A lone phenylalanine, carried on a loop, marks one end of a largely helical site on the transcription elongation factor GreA from Candidatus Uhrbacteria. The site's helices present aliphatic side chains among arginines and glutamates, and the starting design, an 89-residue minibinder, lays two helices of its own against them.

Target sequence: MARLTSELERLEKIERAAAAAEVRRAGEMGDFSENAGYQAAKAHLRRVNARILSLQERLKTAIPIPSGASDGTVHIGSVVEVEIAGRVTTYEILGSQESDPSRGRISYLSPLGAALMGRATGEEIIAPSGAARIVSVR

Starting design: HVSRAEILRTIEEIRDLIEELREYIRDVERHYERTKRRYERVRAGGGGDPAEEARLRRFLKADASVIAAYQRLLAALQRLLRELEREAQ

Here is the predicted structure of the unmutated complex.
């Protein structure tokens, strides 16, 4: 996992450098590019870069946070009981952008998921529906 | 804890990306070769345009820079692929 994280960080830097080189090349080619072929290749490259960025985000959210679970803090994969206005609701924190709030599954990127990340039992947070208290973290 | 199914799906996606990048690199290499032939023609021709020659040199350098940068990206994706293949076993 630590090796995978290092490779993801390296990939991000290399992708940015490659994208910058292509922008510079596009600037040099302006008046002399074959417009139809050049535009198709450029559009193709934009899709590839977007897929690489999406891949990086998904992998970073899928990698478990190395600490915090045994000390009662919220991380990706945690099941959290949250009290809002006297009502306790159970949520599972997902490492993806997918969520199913009707089944208590929320992404760590959602407003509620993000507010819970790194918090411990007994802490109060500001959730979209109001002040919330963390009852348990499993 | 990354699910095995998610790792396997990511492996396939990276393989697809590697092949798309190879195709793009080949396209730039073909453009480089066409540009190199034009450059040699301009140099060899009597009364050649110095501005055109200089412009073609810049095109060759730009192509070469992109080829090198994307080959490094390809290598980085290949390293990531190998790490994910280890995780899937």
């Amino acid at each position: 996992m630590a090796r995978l994280t290092s490779e993801l960080e390296r990939l991000e830097k290399i992708e940015r450098a490659a994208a910058a080189a292509e922008v510079r090349r596009a600037g040099e080619m302006g008046d002399f590019s074959e417009n139809a072929g050049y535009q198709a290749a450029k559009a193709h490259l934009r899709r590839v870069n977007a897929r690489i960025l999406s891949l990086q985000e998904r992998l970073k959210t899928a990698i478990p946070i190395p600490s915090g679970a045994s000390d009662g803090t919220v991380h990706i994969g945690s099941v959290v009981e949250v009290e809002i206005a006297g009502r306790v609701t159970t949520y599972e924190i997902l490492g993806s952008q997918e969520s199913d709030p009707s089944r208590g599954r929320i992404s760590y990127l959602s407003p509620l998921g993000a507010a819970l990340m790194g918090r411990a039992t007994g802490e109060e947070i500001i959730a979209p529906s109001g002040a919330a208290r963390i009852v348990s973290v499993r | 804890h990354v699910s095995r199914a998610e790792i396997l799906r990511t492996i396939e996606e990276i393989r697809d990306l590697i092949e798309e990048l190879r195709e793009y690199i080949r396209d730039v290499e073909r453009h480089y070769e066409r540009t190199k032939r034009r450059y040699e023609r301009v140099r060899a021709g009597g009364g050649g345009d110095p501005a055109e020659e200089a412009r073609l040199r810049r095109f060759l350098k730009a192509d070469a820079s992109v080829i090198a940068a994307y080959q490094r990206l390809l290598a980085a994706l290949q390293r990531l692929l190998r790490e994910l293949e280890r995780e899937a076993q």

All structures and outcomes described here are computed predictions, untested by experiment. Edits always refer to the binder, and each round is made on, and compared with, the current lead.

## Round 1

E13L/S65K/L73E replaces Glu13, salt-bridged to target Arg58; Ser65, grazing target Ala21; and Leu73, packed against target Ile14, Glu15 and Ile52. When binding is modelled, the result is a large loss relative to the starting design. The variant cannot be placed reliably, so contacts offer no explanation, although burying a charge at position 73 is plausibly costly.

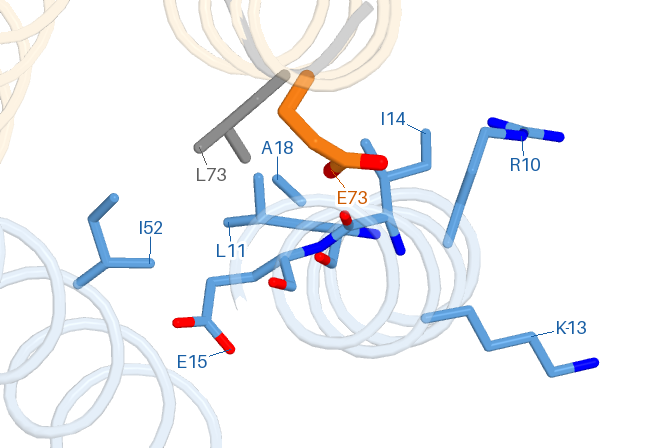
L73E overlaid on the earlier pose near target Ile14, Glu15 and Ile52, with the old side chain gray, the new orange and target residues blue. These views use one predicted model apiece and draw its polar contacts as dashes; the description keeps to bonds found in a majority of the models.

## Round 2

L21I/A62E alters Leu21, which brushes target Val48, and Ala62, which rests on target Arg25 and Glu28. Per the model, recognition probably remains intact. Ile21 packs against that valine and Glu62 keeps the alanine's partners, apparently adding little. The starting design is retained.

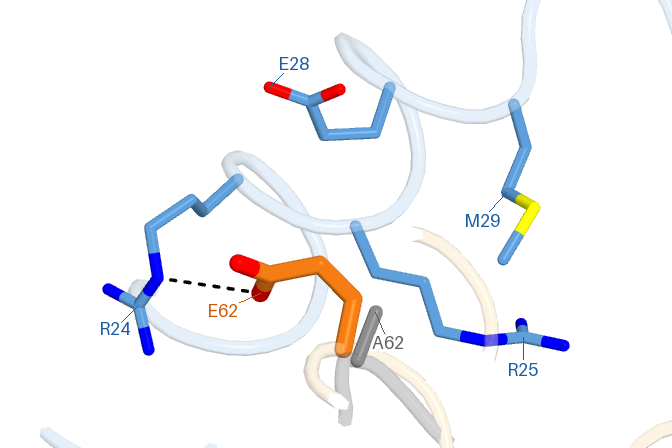
A62E beside target Arg25 and Glu28.

## Round 3

V28Q/L73H changes Val28, against target Arg25, and Leu73, against target Ile14, Glu15 and Ile52. Following these edits, the complex shows impaired predicted binding. Gln28 hydrogen-bonds to the arginine, but His73 loses target Ile52, suggesting that a polar ring suits this patch poorly.

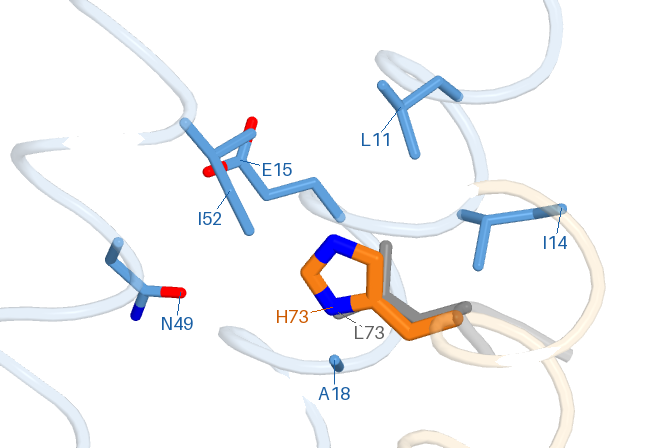
L73H with target Ile14, Glu15 and Ile52.

## Round 4

In Y24F/V28D/E87V, the outgoing Tyr24 hydrogen-bonds to target Glu22 and touches target Ala41 and Leu45; Val28 meets target Arg25, and Glu87 skims target Met1. Computed binding is on a par with the current lead. Phe24 keeps only the alanine contact, a deficit perhaps offset by Asp28's salt bridge to the arginine.

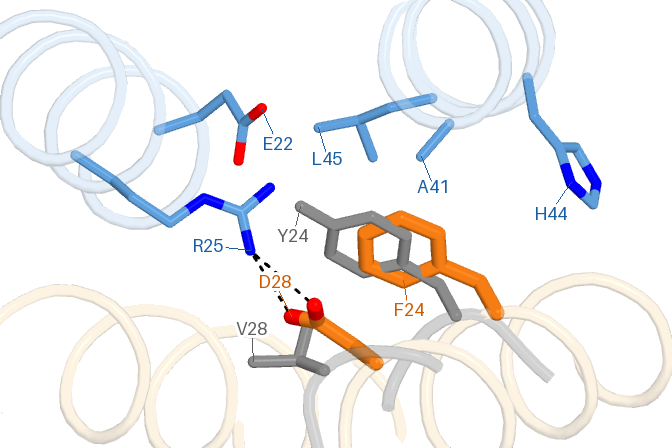
Y24F/V28D near target Glu22, Arg25 and Ala41.

## Round 5

D27E/H31N/L77W replaces Asp27, without a steady partner; His31, on target Met29; and Leu77, on target Leu11. The model indicates that recognition is probably enhanced, and this variant becomes the current lead. From the second helix, Trp77 spans target Leu11, Ile52, Leu55, Gln56 and Leu59, while the longer Glu27 hydrogen-bonds to target His44 and Asn31 makes only glancing contacts. The indole plausibly fills a hydrophobic hollow, though its contribution is not isolated.

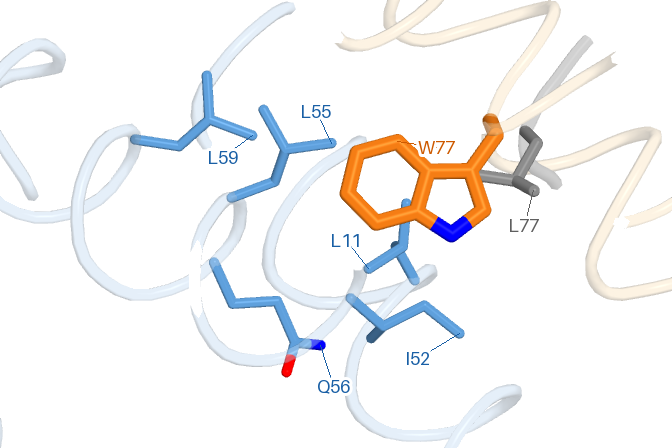
L77W among target Leu11, Ile52, Leu55 and Leu59.

## Round 6

E13D/W77V shrinks Glu13, paired with target Arg58, and Trp77, seated in that hollow. The resulting complex shows weaker predicted binding. Asp13 preserves the salt bridge, whereas Val77 scarcely reaches target Leu11, making lost packing the likelier cause.

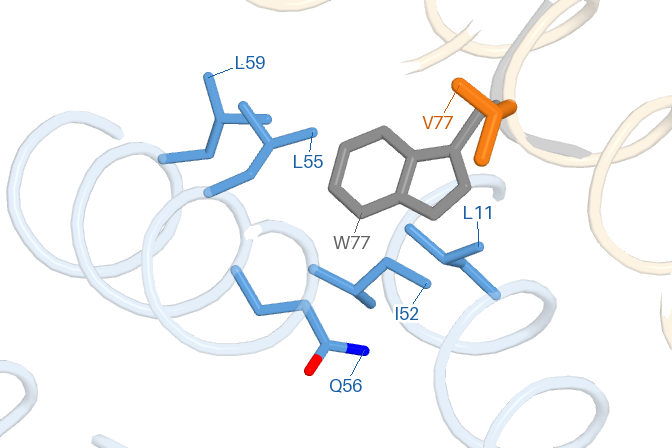
W77V among target Leu11, Ile52, Leu55 and Leu59.

## Round 7

E6Y/L80M exchanges Glu6, which lacks a stable contact, and Leu80, loosely beside target Leu4, Glu7, Leu8, Leu11 and Leu59. Modelled binding shows a gain, and both edits join the current lead. Tyr6 lies against target Arg58, Thr61, Ala62 and Gly77, with a backbone hydrogen bond to the arginine. Met80 settles onto target Glu7, Leu8 and Leu59. Either the ring's breadth or methionine's flexible reach could be responsible.

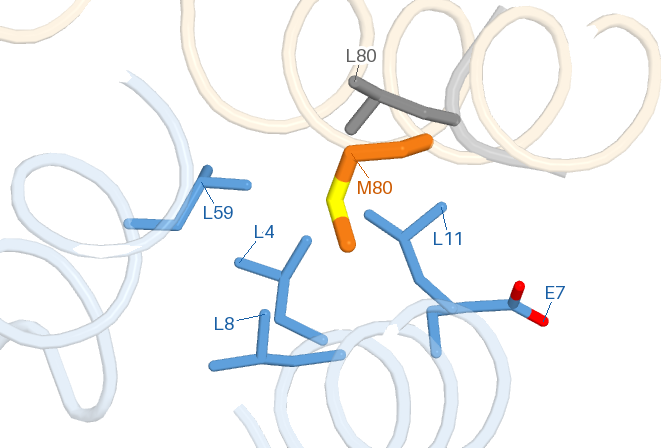
L80M with target Glu7, Leu8 and Leu59.

## Round 8

T10D/L17Y/E87F alters Thr10, hydrogen-bonded to target Arg58; Leu17, on target Ile52 and Leu55; and Glu87, on target Leu4. Per the model, recognition is probably much impaired. Asp10 forms a salt bridge with the arginine, which binder Tyr6 loses; Tyr17 hydrogen-bonds to target Asn49; and Phe87 hardly engages. Competition for the arginine, or a hydroxyl in nonpolar surroundings, may outweigh the new bonds.

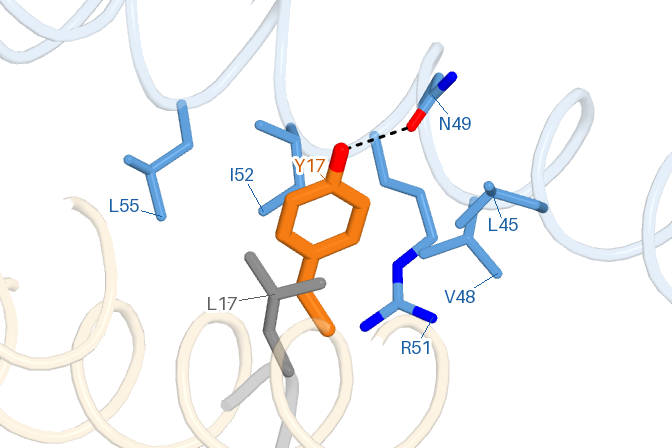
L17Y near target Val48, Asn49 and Ile52.

## Round 9

I7M/R55K changes Ile7 and Arg55, which only graze target Ala62 and Phe32, respectively. Afterwards, the complex shows essentially unchanged predicted binding. Met7 stays marginal and Lys55 finds no steady partner, consistent with peripheral roles.

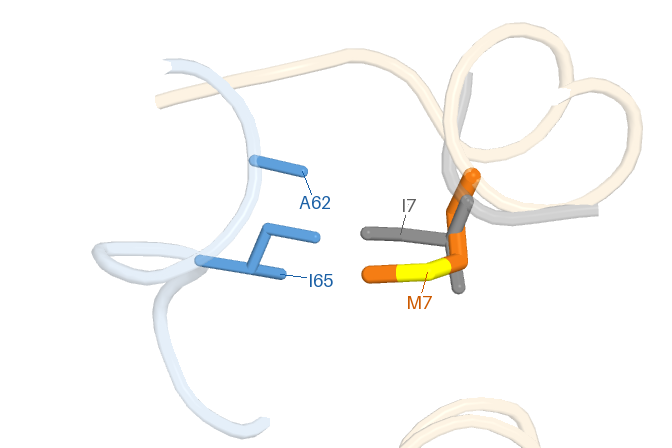
I7M near target Ala62 and Ile65.

## Round 10

E27F/N31T/M80Y replaces Glu27, contacting target Ala41 and His44; the lightly engaged Asn31; and Met80, on target Glu7, Leu8 and Leu59. Computed binding falls far below the current lead's. Phe27 meets target Gly37 and Ala41 but forfeits the histidine hydrogen bond, Thr31 remains marginal, and Tyr80 adds target Leu4 and Leu11. Binder Val2 loses target Thr61 and Ala62, so the added bulk may disturb the fit.

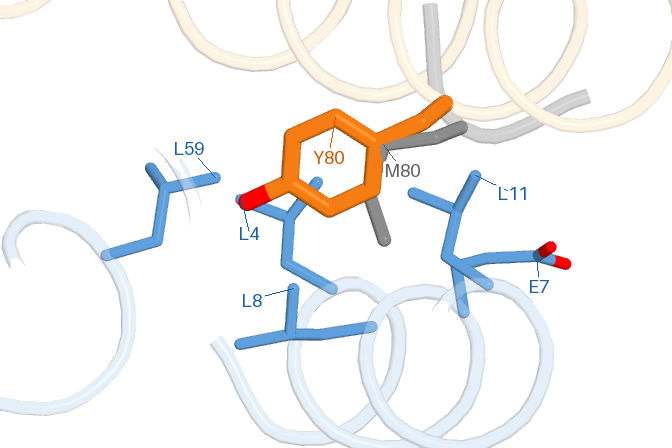
M80Y among target Leu4, Leu8, Leu11 and Leu59.

## Round 11

E20R/M80L/E87D changes Glu20, hydrogen-bonded to target His44 and salt-bridged to target Arg47 and Arg51; Met80, packed as before; and Glu87, on target Leu4. The model suggests that recognition is probably impaired. All the replacements make only faint contact. Arg20 brings positive charge to a basic patch, and the shorter Leu80 and Asp87 presumably lack reach.

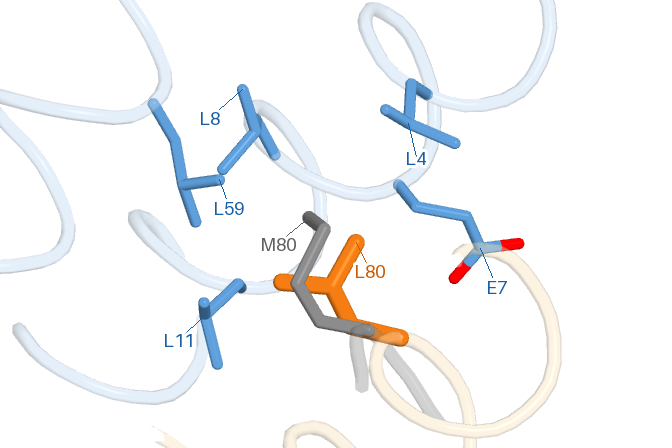
M80L with target Glu7, Leu8 and Leu59.

## Round 12

I14V/Y24N trims Ile14, on target Leu55, and Tyr24, which now hydrogen-bonds to target Glu22 and Arg25 and covers target Ala41, His44 and Leu45. Following these edits, predicted binding is sharply weaker. Val14 has no steady contact and Asn24 retains only the histidine, suggesting that the smaller side chains leave gaps.

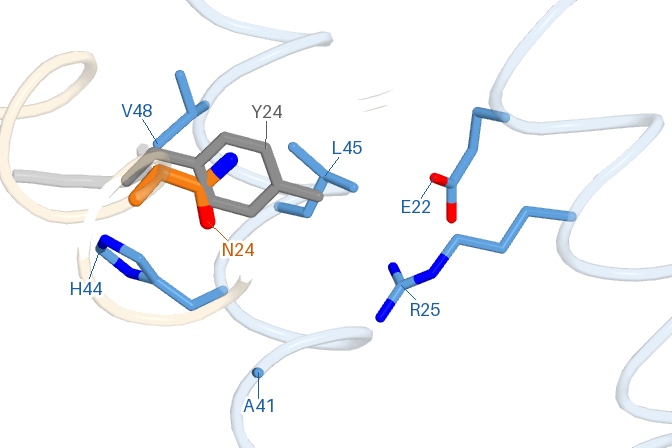
Y24N near target Glu22, Arg25 and His44.

## Round 13

A76T/E83I substitutes Ala76, just touching target Leu11 and Ile14, and Glu83, on target Leu4. When binding is computed, the result is a loss relative to the current lead. Thr76 packs against target Leu11, and Ile83 against target Arg3 and Leu4. These local gains do not explain the result, though binder Tyr6 loses contacts elsewhere.

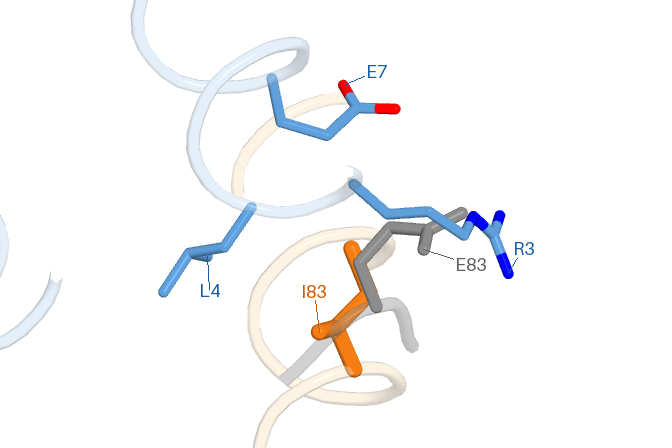
E83I beside target Arg3, Leu4 and Glu7.

## Round 14

L17F/E23N/R72V alters Leu17, on target Ile52 and Leu55, plus Glu23 and Arg72, which skim target His44 and Ile14, respectively. Per the model, recognition is probably preserved. Phe17 adds target Val48 and Arg51, Val72 engages target Ile14, and Asn23 stays peripheral. Binder Trp77 loses target Ile52, so gains and losses may cancel.

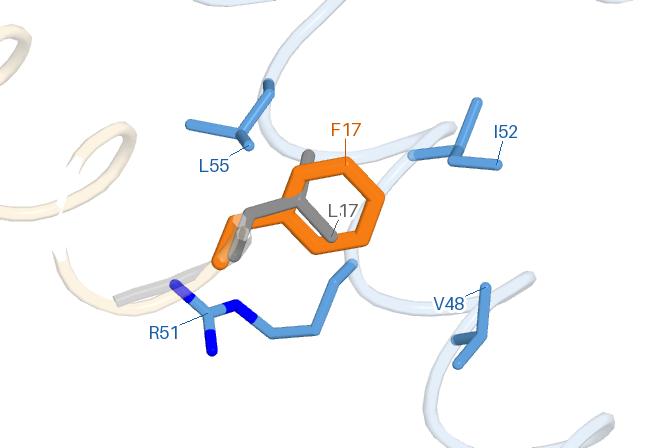
L17F among target Val48, Arg51, Ile52 and Leu55.

## Round 15

Y24N/F59I replaces Tyr24, with its ring packing and hydrogen bonds to target Glu22 and Arg25, and Phe59, against target Glu28, Met29 and Phe32. The edited complex shows greatly impaired binding in the model. Asn24 touches only target Leu45, and Ile59 loses the loop phenylalanine. Reduced aromatic surface is a likely cause.

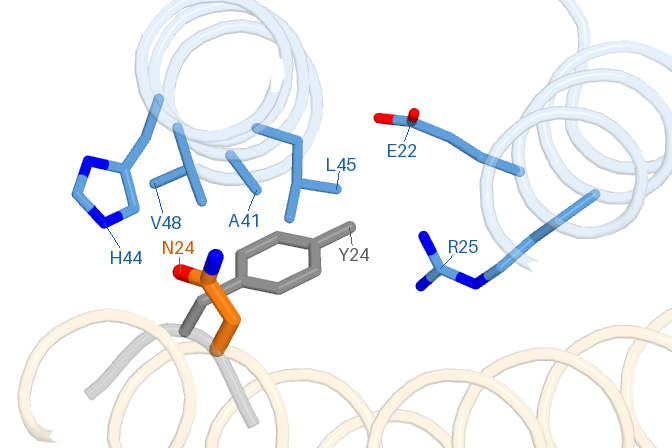
Y24N near target Ala41, His44 and Leu45.

## Round 16

R9M/R55A/V66I changes Arg9, salt-bridged to target Glu92 but near target Arg58 and Arg105; Arg55, brushing target Phe32; and Val66, on target Ala21, Glu22 and Arg25. Modelled binding shows a large loss against the current lead. Met9 meets target Ala62, Ala55 meets target Phe32, and Ile66 keeps the valine's partners, but the binder shifts and its Tyr6 and Thr10 lose hydrogen bonds to target Arg58. Extra bulk at position 66 or the missing salt bridge could drive the movement.

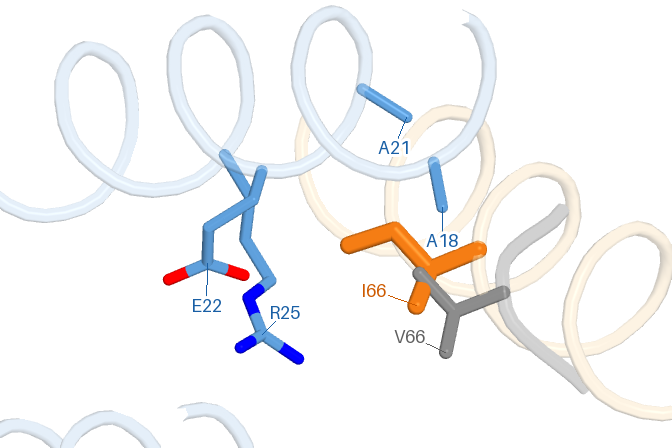
V66I near target Ala21, Glu22 and Arg25, with the old binder overlaid on the new pose.

## What the target favors

The best design is that of round 7, carrying E6Y/D27E/H31N/L77W/L80M. It is predicted to bind far better than the starting design, through a confidently modelled interface.

Final design: HVSRAYILRTIEEIRDLIEELREYIREVERNYERTKRRYERVRAGGGGDPAEEARLRRFLKADASVIAAYQRLLAAWQRMLRELEREAQ

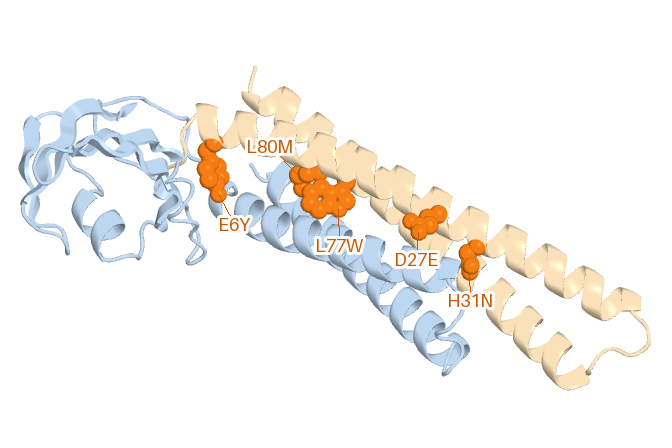
The final complex, with the target pale blue, the binder pale orange and side chains that differ from the start as orange spheres.

The predictions favor nonpolar side chains sized to the target's aliphatic surface: tryptophan at binder position 77, methionine at 80, leucine at 73, and leucine or phenylalanine at 17. Aromatic rings at binder positions 6, 24 and 59 extend the packing along the site. The target's basic edge suits acidic partners, with binder Glu13 facing target Arg58, Glu20 facing target Arg47 and Arg51, and Glu27 reaching target His44.

The predictions disfavor polar residues at binder position 73, small ones at 24 or 77, positive charge at 20, and tyrosine at 17 or 80. Because edits always came in combination, each preference remains an inference. New local contacts are also no guarantee of better predicted binding, particularly when the start of the binder's first helix loosens from target Arg58 and Thr61.